Substitutions in a minibinder against a winged helix-turn-helix protein

The target, a winged helix-turn-helix domain-containing protein from Enterobacterales: MSPIEEIRFGEWRLYPALRLLLHRETAVQLTTRAFDVLLELIRAEGEPLSKDMLLTRVWGNEVVEENNLQAQISAIRRVLGKDRNLIVTEFGHGYRFAGILHHPSSSSSPQASPLVQSSALLTPLLGRG

The starting design, an 84-residue helical minibinder: NRKKLKKKMKKLLKKILKLLEEFQKTGASEEVLQLIQQAINAYLNFQYKDSDNYKEDYKKYKKEIVKYIKELEKLKKKLKKKNQ

Computed backbone of the complex, before any changes:
Amino acid sequence: MSPIEEIRFGEWRLYPALRLLLHRETAVQLTTRAFDVLLELIRAEGEPLSKDMLLTRVWGNEVVEENNLQAQISAIRRVLGKDRNLIVTEFGHGYRFAGILHHPSSSSSPQASPLVQSSALLTPLLGRG
Amino acid sequence: NRKKLKKKMKKLLKKILKLLEEFQKTGASEEVLQLIQQAINAYLNFQYKDSDNYKEDYKKYKKEIVKYIKELEKLKKKLKKKNQ
Repeated sequence: MSPIEEIRFGEWRLYPALRLLLHRETAVQLTTRAFDVLLELIRAEGEPLSKDMLLTRVWGNEVVEENNLQAQISAIRRVLGKDRNLIVTEFGHGYRFAGILHHPSSSSSPQASPLVQSSALLTPLLGRG
Repeated sequence: NRKKLKKKMKKLLKKILKLLEEFQKTGASEEVLQLIQQAINAYLNFQYKDSDNYKEDYKKYKKEIVKYIKELEKLKKKLKKKNQ
């Protein structure tokens, strides 16, 4: 038994393991690539991710054009609607997620919960650089 | 017509989300996560897929979702008995 990771920002809830995005109580659809881009931006916790980083992390070793990433960003912004400014374009640096994140189910102190089970690729959120 | 069936399907989504909330409190096995994901995927396949056969699709996806909900209810009851 492991906790279900939930990430909250504004009226949105995101469940990575379920690949589920909710707005209030409505399930919202994203393509697989758009979901992965959004999740990478959220997990960067406000740090900009370059276009090359996003392309590598979501498309791996596939050779894709930057306009494919732009299409995914546009799809995410369309889904977010009035909250589209949560995805910020950092000219010369890529994109970042500007939302305030809450992790009510598994968030813990920076001391970090000891990993008590073998599915523990979860790391504490230590954003201090 | 499609709008009416989409509203009925949204009621099933509410049941899935209620179960998700309950399993967030107790934790979830891999089996529970897979069933929830399958139920969500069936919901999304109906709600956002254009289909000439939307009435047949409704019957198909409703049947799938109801089956997954029943299995989740069984697993919830099993977990409650274990925790006592």

The site on the target includes the opening loop from Met1 to Glu6, the strand residues Arg13, Tyr15, Leu20 and Leu22, the helical residues Ala17 and Leu18, and a loop from Glu25 to Gln29. Nothing here is measured: every structure and outcome is computed. Each mutant is made from, and compared with, the working design, meaning the best so far. Residues belong to the binder unless marked as the target's.

Is a mutant with phenylalanine in place of Leu13 and leucine in place of Gln24 predicted to hold the target more firmly than the starting design?

Result: Yes, more firmly in the model. Both positions are in helix 1. Phe13 keeps the target's Ala27 and trades its Thr26 for its Leu22. Gln24 touches only the target's Ile4, whereas Leu24 also reaches its Glu6 and Tyr15. Added hydrophobic contact may explain the gain, though neither substitution can be credited alone. Both carry forward into the working design.

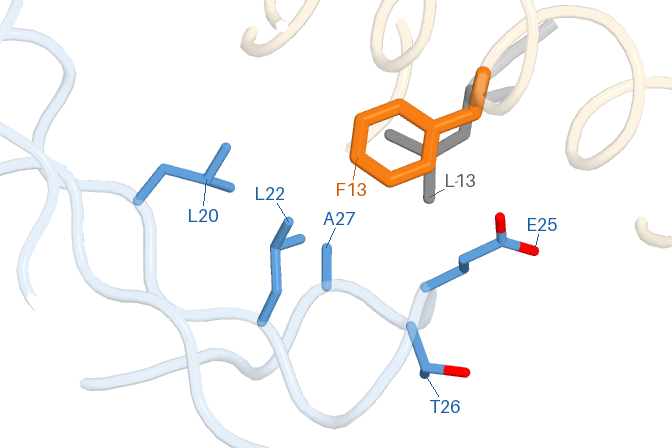
Phenylalanine (orange, new) in place of Leu13 (gray, old), with the target's Leu22, Thr26 and Ala27 in blue. Here and below, any dashes link polar atoms that lie close in one sampled model; the description keeps to bonds found in a majority of the models.

Does arginine in place of Gln37 compromise predicted binding?

Result: It doesn't; it strengthens predicted binding. Both residues lie against the target's Leu18 from helix 2, but the hydrogen bond shifts from the backbone of the target's Leu18 to that of its Ala17. Arginine's long chain and charged tip plausibly suit covering a leucine while reaching a backbone oxygen. Arg37 joins the working design.

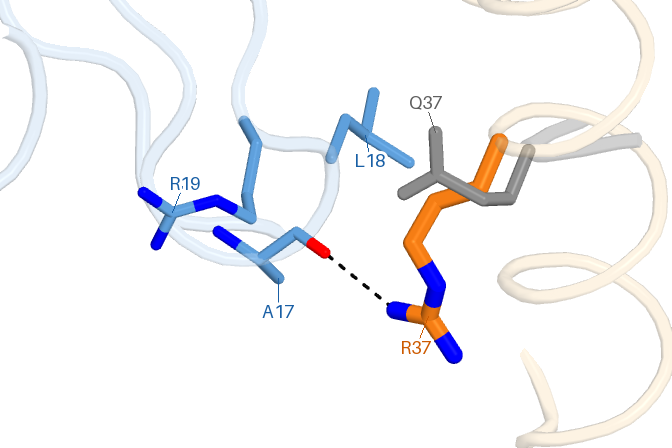
Arginine in place of Gln37, with the target's Ala17 and Leu18.

With arginine in place of Leu33 and tryptophan in place of Tyr48, is the mutant better, worse or the same for predicted binding?

Result: Worse, as modelled. In helix 2, Arg33 stays on the target's Ile4 and adds a hydrogen bond to its Ser2. Trp48 rests along the target's Ala27 to Gln29 but lacks tyrosine's hydrogen bond to the backbone of that alanine. Losing this bond may matter, as may placing a charge beside an isoleucine. Neither substitution is kept.

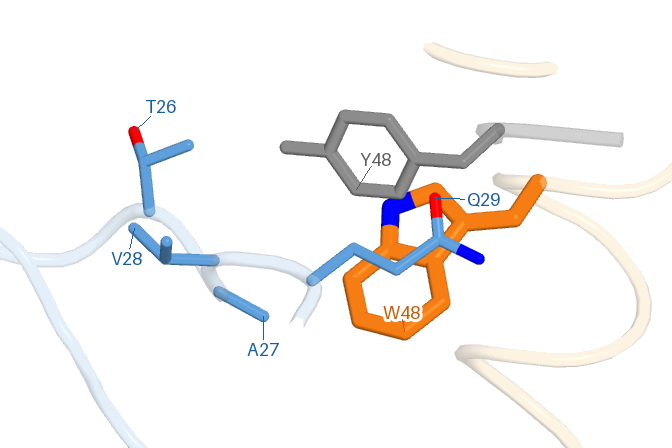
Tryptophan in place of Tyr48, with the target's Ala27, Val28 and Gln29.

Is a mutant with arginine in place of Glu21 and glycine in place of Ala28 likely to gain or lose affinity?

Result: It is predicted to lose affinity. Glu21, in helix 1, forms a salt bridge with the target's Arg13; arginine brings a like charge there, although it pairs with the target's Glu25. In the following loop, Ala28 touches the target's Ile4 and makes a backbone-to-backbone hydrogen bond with its Ser2, while glycine only grazes that stretch. Either substitution could be responsible, and both are dropped.

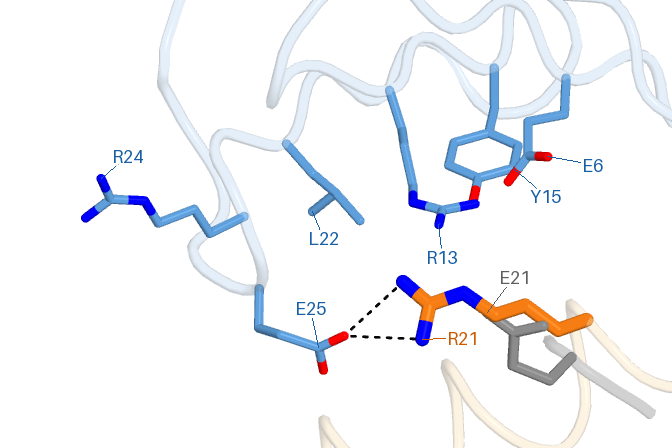
Arginine in place of Glu21, with the target's Arg13 and Glu25.

Is phenylalanine in place of Ile40 predicted to strengthen or weaken binding?

Result: It is predicted to weaken binding greatly. From helix 2, Ile40 meets the target's Leu18 and Leu20; phenylalanine retains only the latter. A flat, rigid ring probably fits between these leucines less well than a compact branched chain. Ile40 stays.

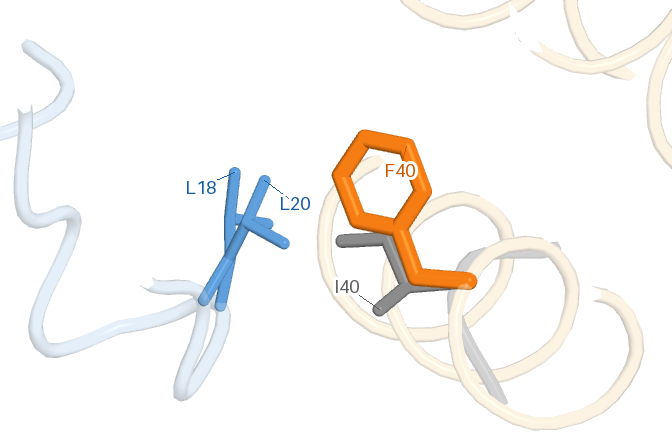
Phenylalanine in place of Ile40, with the target's Leu18 and Leu20.

Would glutamate in place of Phe13 leave the target more firmly bound in the model?

Result: No, far less firmly, by prediction. The ring's nonpolar contact with the target's Ala27 gives way to a hydrogen bond with that residue's backbone, and Lys14 loses its salt bridge to the target's Glu25. An acid may be unwelcome so near the target's own glutamate. Phe13 remains.

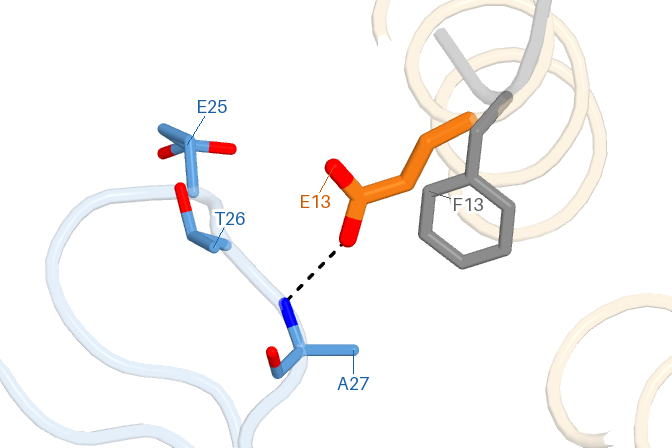
Glutamate in place of Phe13, with the target's Glu25, Thr26 and Ala27 and the old binder overlaid on the new pose.

Does proline in place of Ala28 compromise predicted binding?

Result: Yes, predicted binding is severely compromised. Proline still touches the target's Ile4, but the backbone hydrogen bond with its Ser2 disappears, as does the contact between Leu79 and its Met1. Proline has no amide hydrogen and restricts the backbone, either of which could spoil this loop pairing. Ala28 is retained.

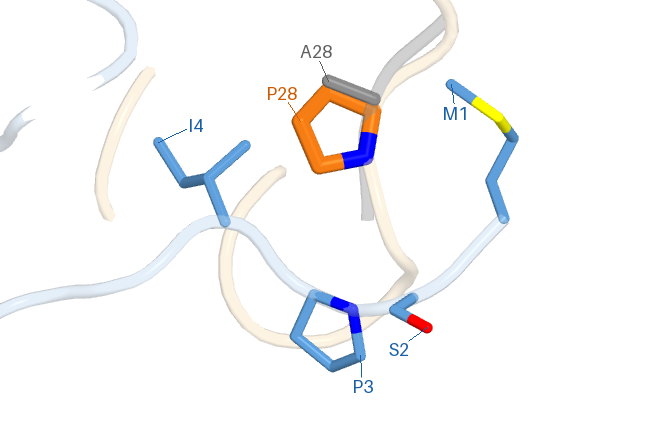
Proline in place of Ala28, with the target's Met1 to Ile4.

Is the mutant with valine in place of Arg37 better, worse or the same for predicted binding?

Result: The prediction is worse. Valine keeps contact with the target's Leu18 but has no polar group for the backbone of its Ala17, suggesting that nonpolar contact alone does less here. Arg37 stays.

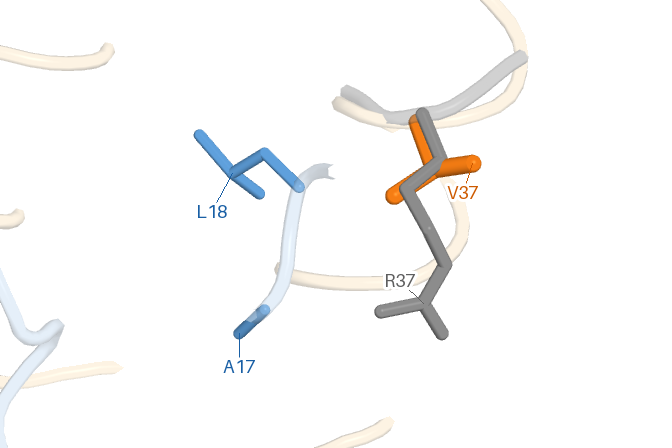
Valine in place of Arg37, with the target's Ala17 and Leu18.

With arginine in place of Ala28 and alanine in place of Leu44, is the mutant likely to gain or lose affinity?

Result: A large loss is expected. Arg28 lies against the target's Met1 and Pro3, giving up its Ile4 and the backbone bond with its Ser2. In helix 2, Leu44 covers the target's Ala27, while alanine merely brushes its Gln29. Both substitutions remove contacts, so their shares cannot be separated. Neither carries forward.

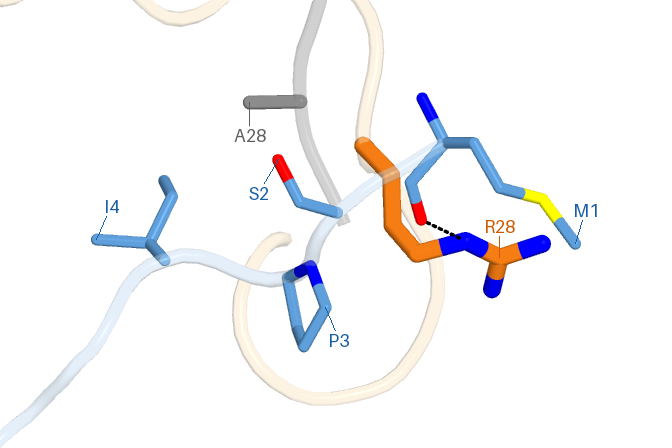
Arginine in place of Ala28, with the target's Met1 to Ile4.

Is valine in place of Phe13 predicted to strengthen or weaken binding?

Result: It is predicted to weaken it. Phenylalanine reaches the target's Ala27, but valine makes no lasting contact with the target. Being hydrophobic seems insufficient without length, and valine is also a poor helix former. Phe13 is kept.

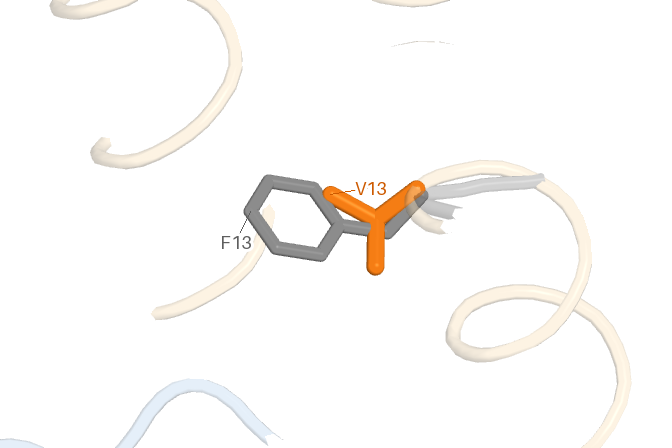
Valine in place of Phe13, with the old binder overlaid on the new pose and no target residue near enough to draw.

Does phenylalanine in place of Leu79 give a firmer predicted hold on the target?

Result: No, the modelled hold is about as firm. From helix 3, either side chain touches only the target's Met1, whose flexibility may accommodate both shapes. The working design keeps Leu79.

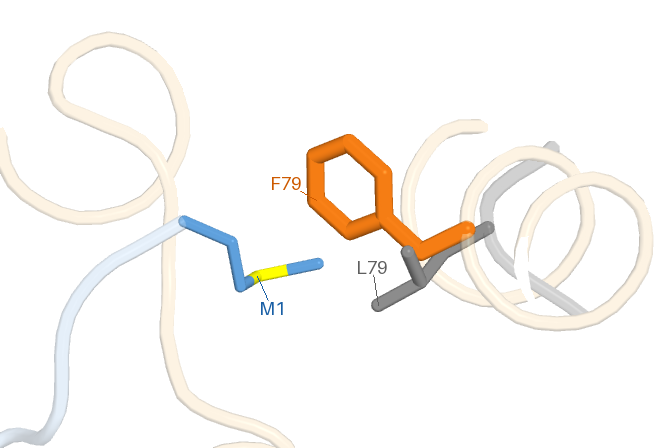
Phenylalanine in place of Leu79, with the target's Met1.

Does tyrosine in place of Arg37 compromise predicted binding?

Result: Yes, predicted binding suffers. The ring meets the target's Leu18, but its hydroxyl does not take over the bond to the backbone of the target's Ala17. Tyr43 and Leu44 also leave the target's Ala27. A rigid ring may be unable to aim its donor as arginine does. Arg37 remains.

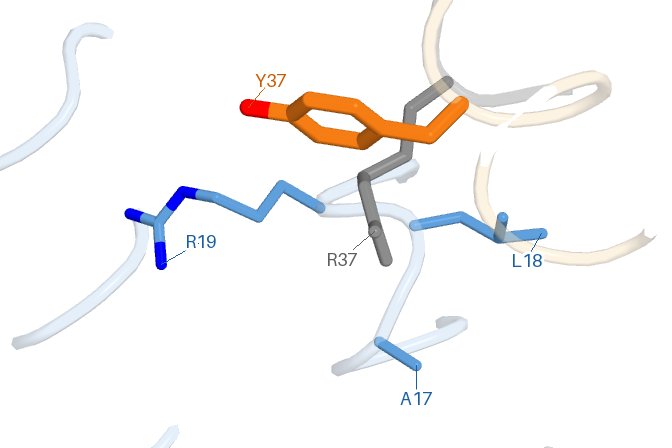
Tyrosine in place of Arg37, with the target's Ala17 and Leu18.

Is the mutant with tryptophan in place of Ile36 better, worse or the same for predicted binding?

Result: Worse, in the computation. Ile36, in helix 2, touches the target's Leu18; tryptophan does too, and also reaches its Ile4. The contacts don't explain the loss, though the large ring may crowd the interface. Ile36 stays.

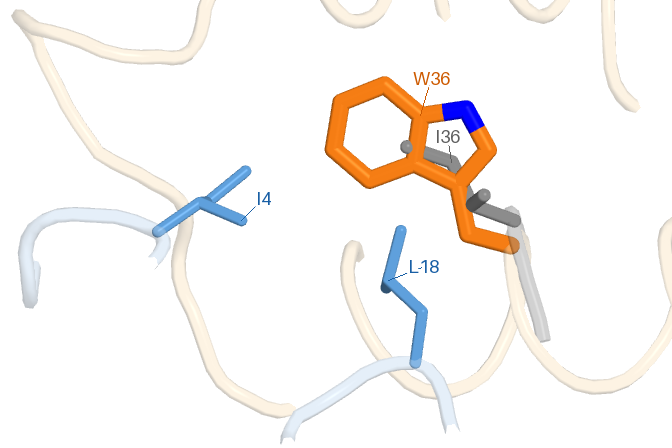
Tryptophan in place of Ile36, with the target's Ile4 and Leu18.

Is a mutant with glutamine in place of Leu24 and aspartate in place of Tyr48 likely to gain or lose affinity?

Result: It is predicted to lose a great deal. Restoring glutamine gives up the target's Glu6 and Tyr15, leaving its Ile4. Asp48 hydrogen-bonds to the target's Gln29 but loses tyrosine's bond to the backbone of the target's Ala27 and its contact with the target's Val28. Both substitutions reduce nonpolar coverage, and either could contribute. Both are discarded.

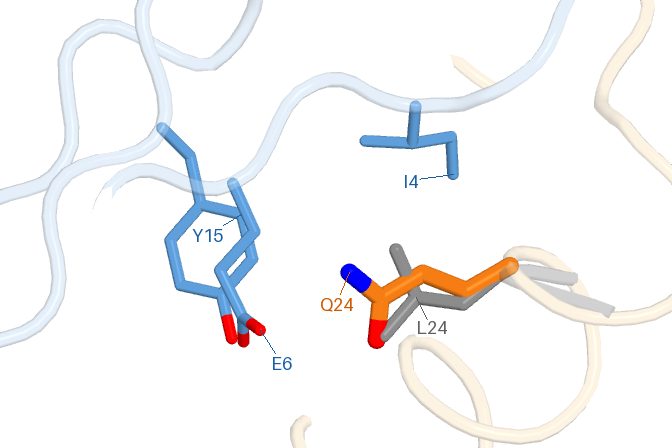
Glutamine in place of Leu24, with the target's Ile4, Glu6 and Tyr15 and the old binder overlaid on the new pose.

Is arginine in place of the binder's Leu20 predicted to strengthen or weaken binding?

Result: It is predicted to weaken binding drastically. This helix 1 leucine nestles against the target's Tyr15 and Leu18. The mutant cannot be placed reliably on the target, so its contacts are unknown, but burying a charge in that hydrophobic patch would probably be costly. The leucine stays.

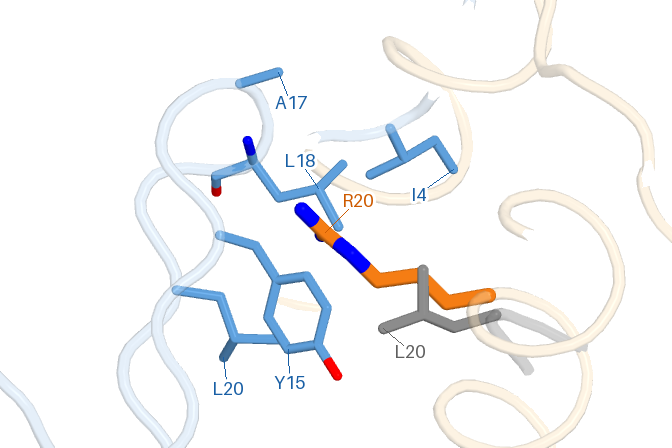
Arginine in place of the binder's Leu20, with the target's Ile4, Tyr15 and Leu18 and the mutant overlaid on the earlier pose.

Would lysine in place of Arg37 leave the target more firmly bound in the model?

Result: No, less firmly, as computed. Lysine preserves the charge and the contact with the target's Leu18, yet misses the backbone of its Ala17. As with valine and tyrosine, the loss coincides with that missing bond, pointing to arginine's reach and geometry more than charge alone. Arg37 is kept.

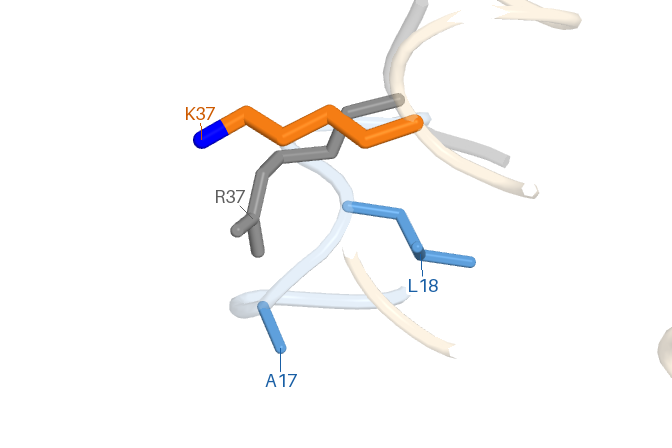
Lysine in place of Arg37, with the target's Ala17 and Leu18.

Does phenylalanine in place of Leu24 compromise predicted binding?

Result: Yes, modelled binding is weaker. The ring keeps the target's Ile4 and Glu6 but loses its Tyr15, and the salt bridge from Lys14 to the target's Glu25 also goes. An aliphatic chain may settle against the tyrosine more easily. Leu24 remains.

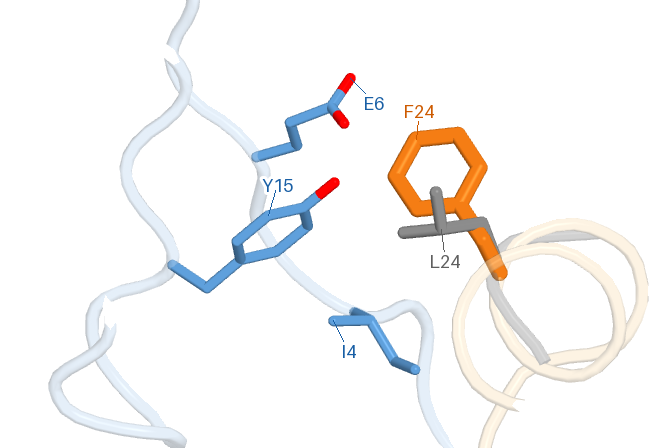
Phenylalanine in place of Leu24, with the target's Ile4, Glu6 and Tyr15.

With tyrosine in place of Leu33 and methionine in place of Ile36, is the mutant better, worse or the same for predicted binding?

Result: About the same, by prediction. Tyr33 keeps the target's Ile4, adds its Ala17 and Leu18, and hydrogen-bonds to its Ser2 and Pro3. Met36, like isoleucine, touches the target's Leu18. However, Arg37 loses its bond to the target's Ala17, so gains and losses may cancel. The working design is unchanged.

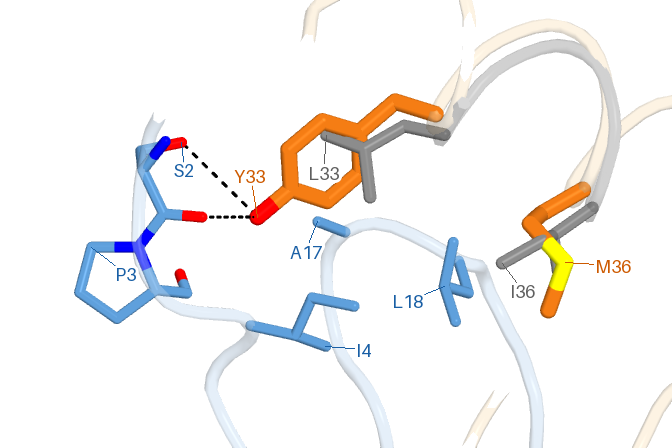
Tyrosine in place of Leu33 and methionine in place of Ile36, with the target's Ser2, Pro3, Ile4, Ala17 and Leu18.

Is the mutant with lysine in place of Leu24 likely to gain or lose affinity?

Result: Likely neither; predicted affinity holds. Like leucine, lysine lies against the target's Ile4 and Tyr15. It adds a hydrogen bond to that tyrosine and a salt bridge to the target's Glu6, but brings its charge near the target's Arg13, which may offset the benefit. Leu24 stays.

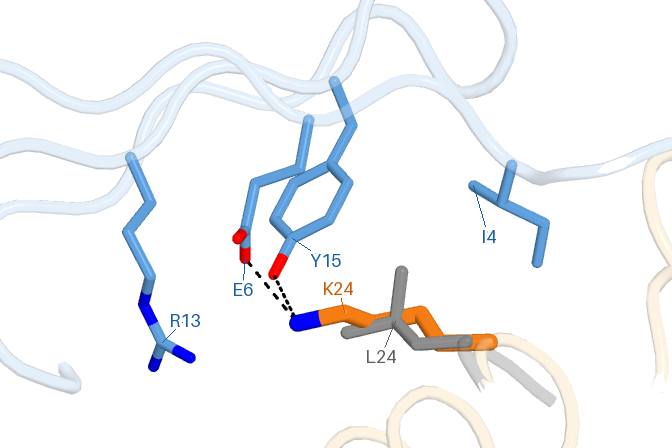
Lysine in place of Leu24, with the target's Ile4, Glu6, Arg13 and Tyr15.

The best design overall carries Phe13, Leu24 and Arg37. It is predicted to bind far better than the starting design, and its interface is modelled with confidence.

Its sequence: NRKKLKKKMKKLFKKILKLLEEFLKTGASEEVLQLIRQAINAYLNFQYKDSDNYKEDYKKYKKEIVKYIKELEKLKKKLKKKNQ

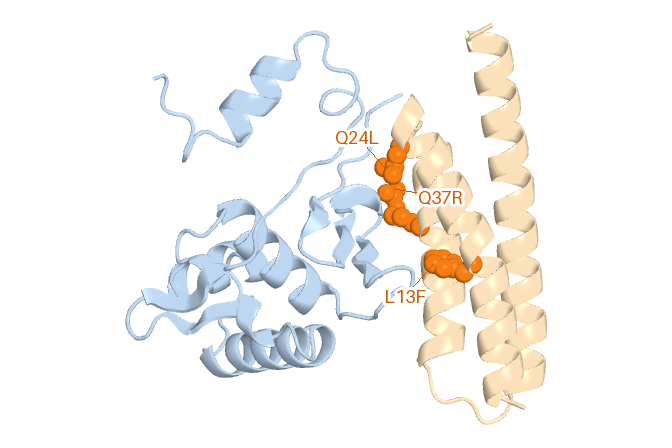
The final complex, with the target in pale blue, the binder in pale orange and the side chains that differ from the start as orange spheres.

What does this target want from a binder? The predictions favor aliphatic side chains over the patch formed by the target's Ile4, Tyr15, Leu18 and Leu20, supplied by the binder's Leu20, Leu24, Ile36 and Ile40. Position 24 also accepts lysine, which likewise reaches the target's Tyr15. Position 13 does best with a large hydrophobic residue beside the target's Ala27. Position 79 takes leucine or phenylalanine, and tyrosine at 33 is tolerated alongside methionine at 36.

Around that patch, the predictions favor hydrogen bonds to the target's backbone: Arg37 to its Ala17, and Ala28 to its Ser2. Glu21, Leu44 and Tyr48 also look worth keeping, though each is changed only alongside another position. The models argue against arginine at 20, glutamate or valine at 13, proline at 28, and valine, tyrosine or lysine at 37. They also disfavor the bulky rings tried at 24, 36 and 40, where fit appears to matter more than size.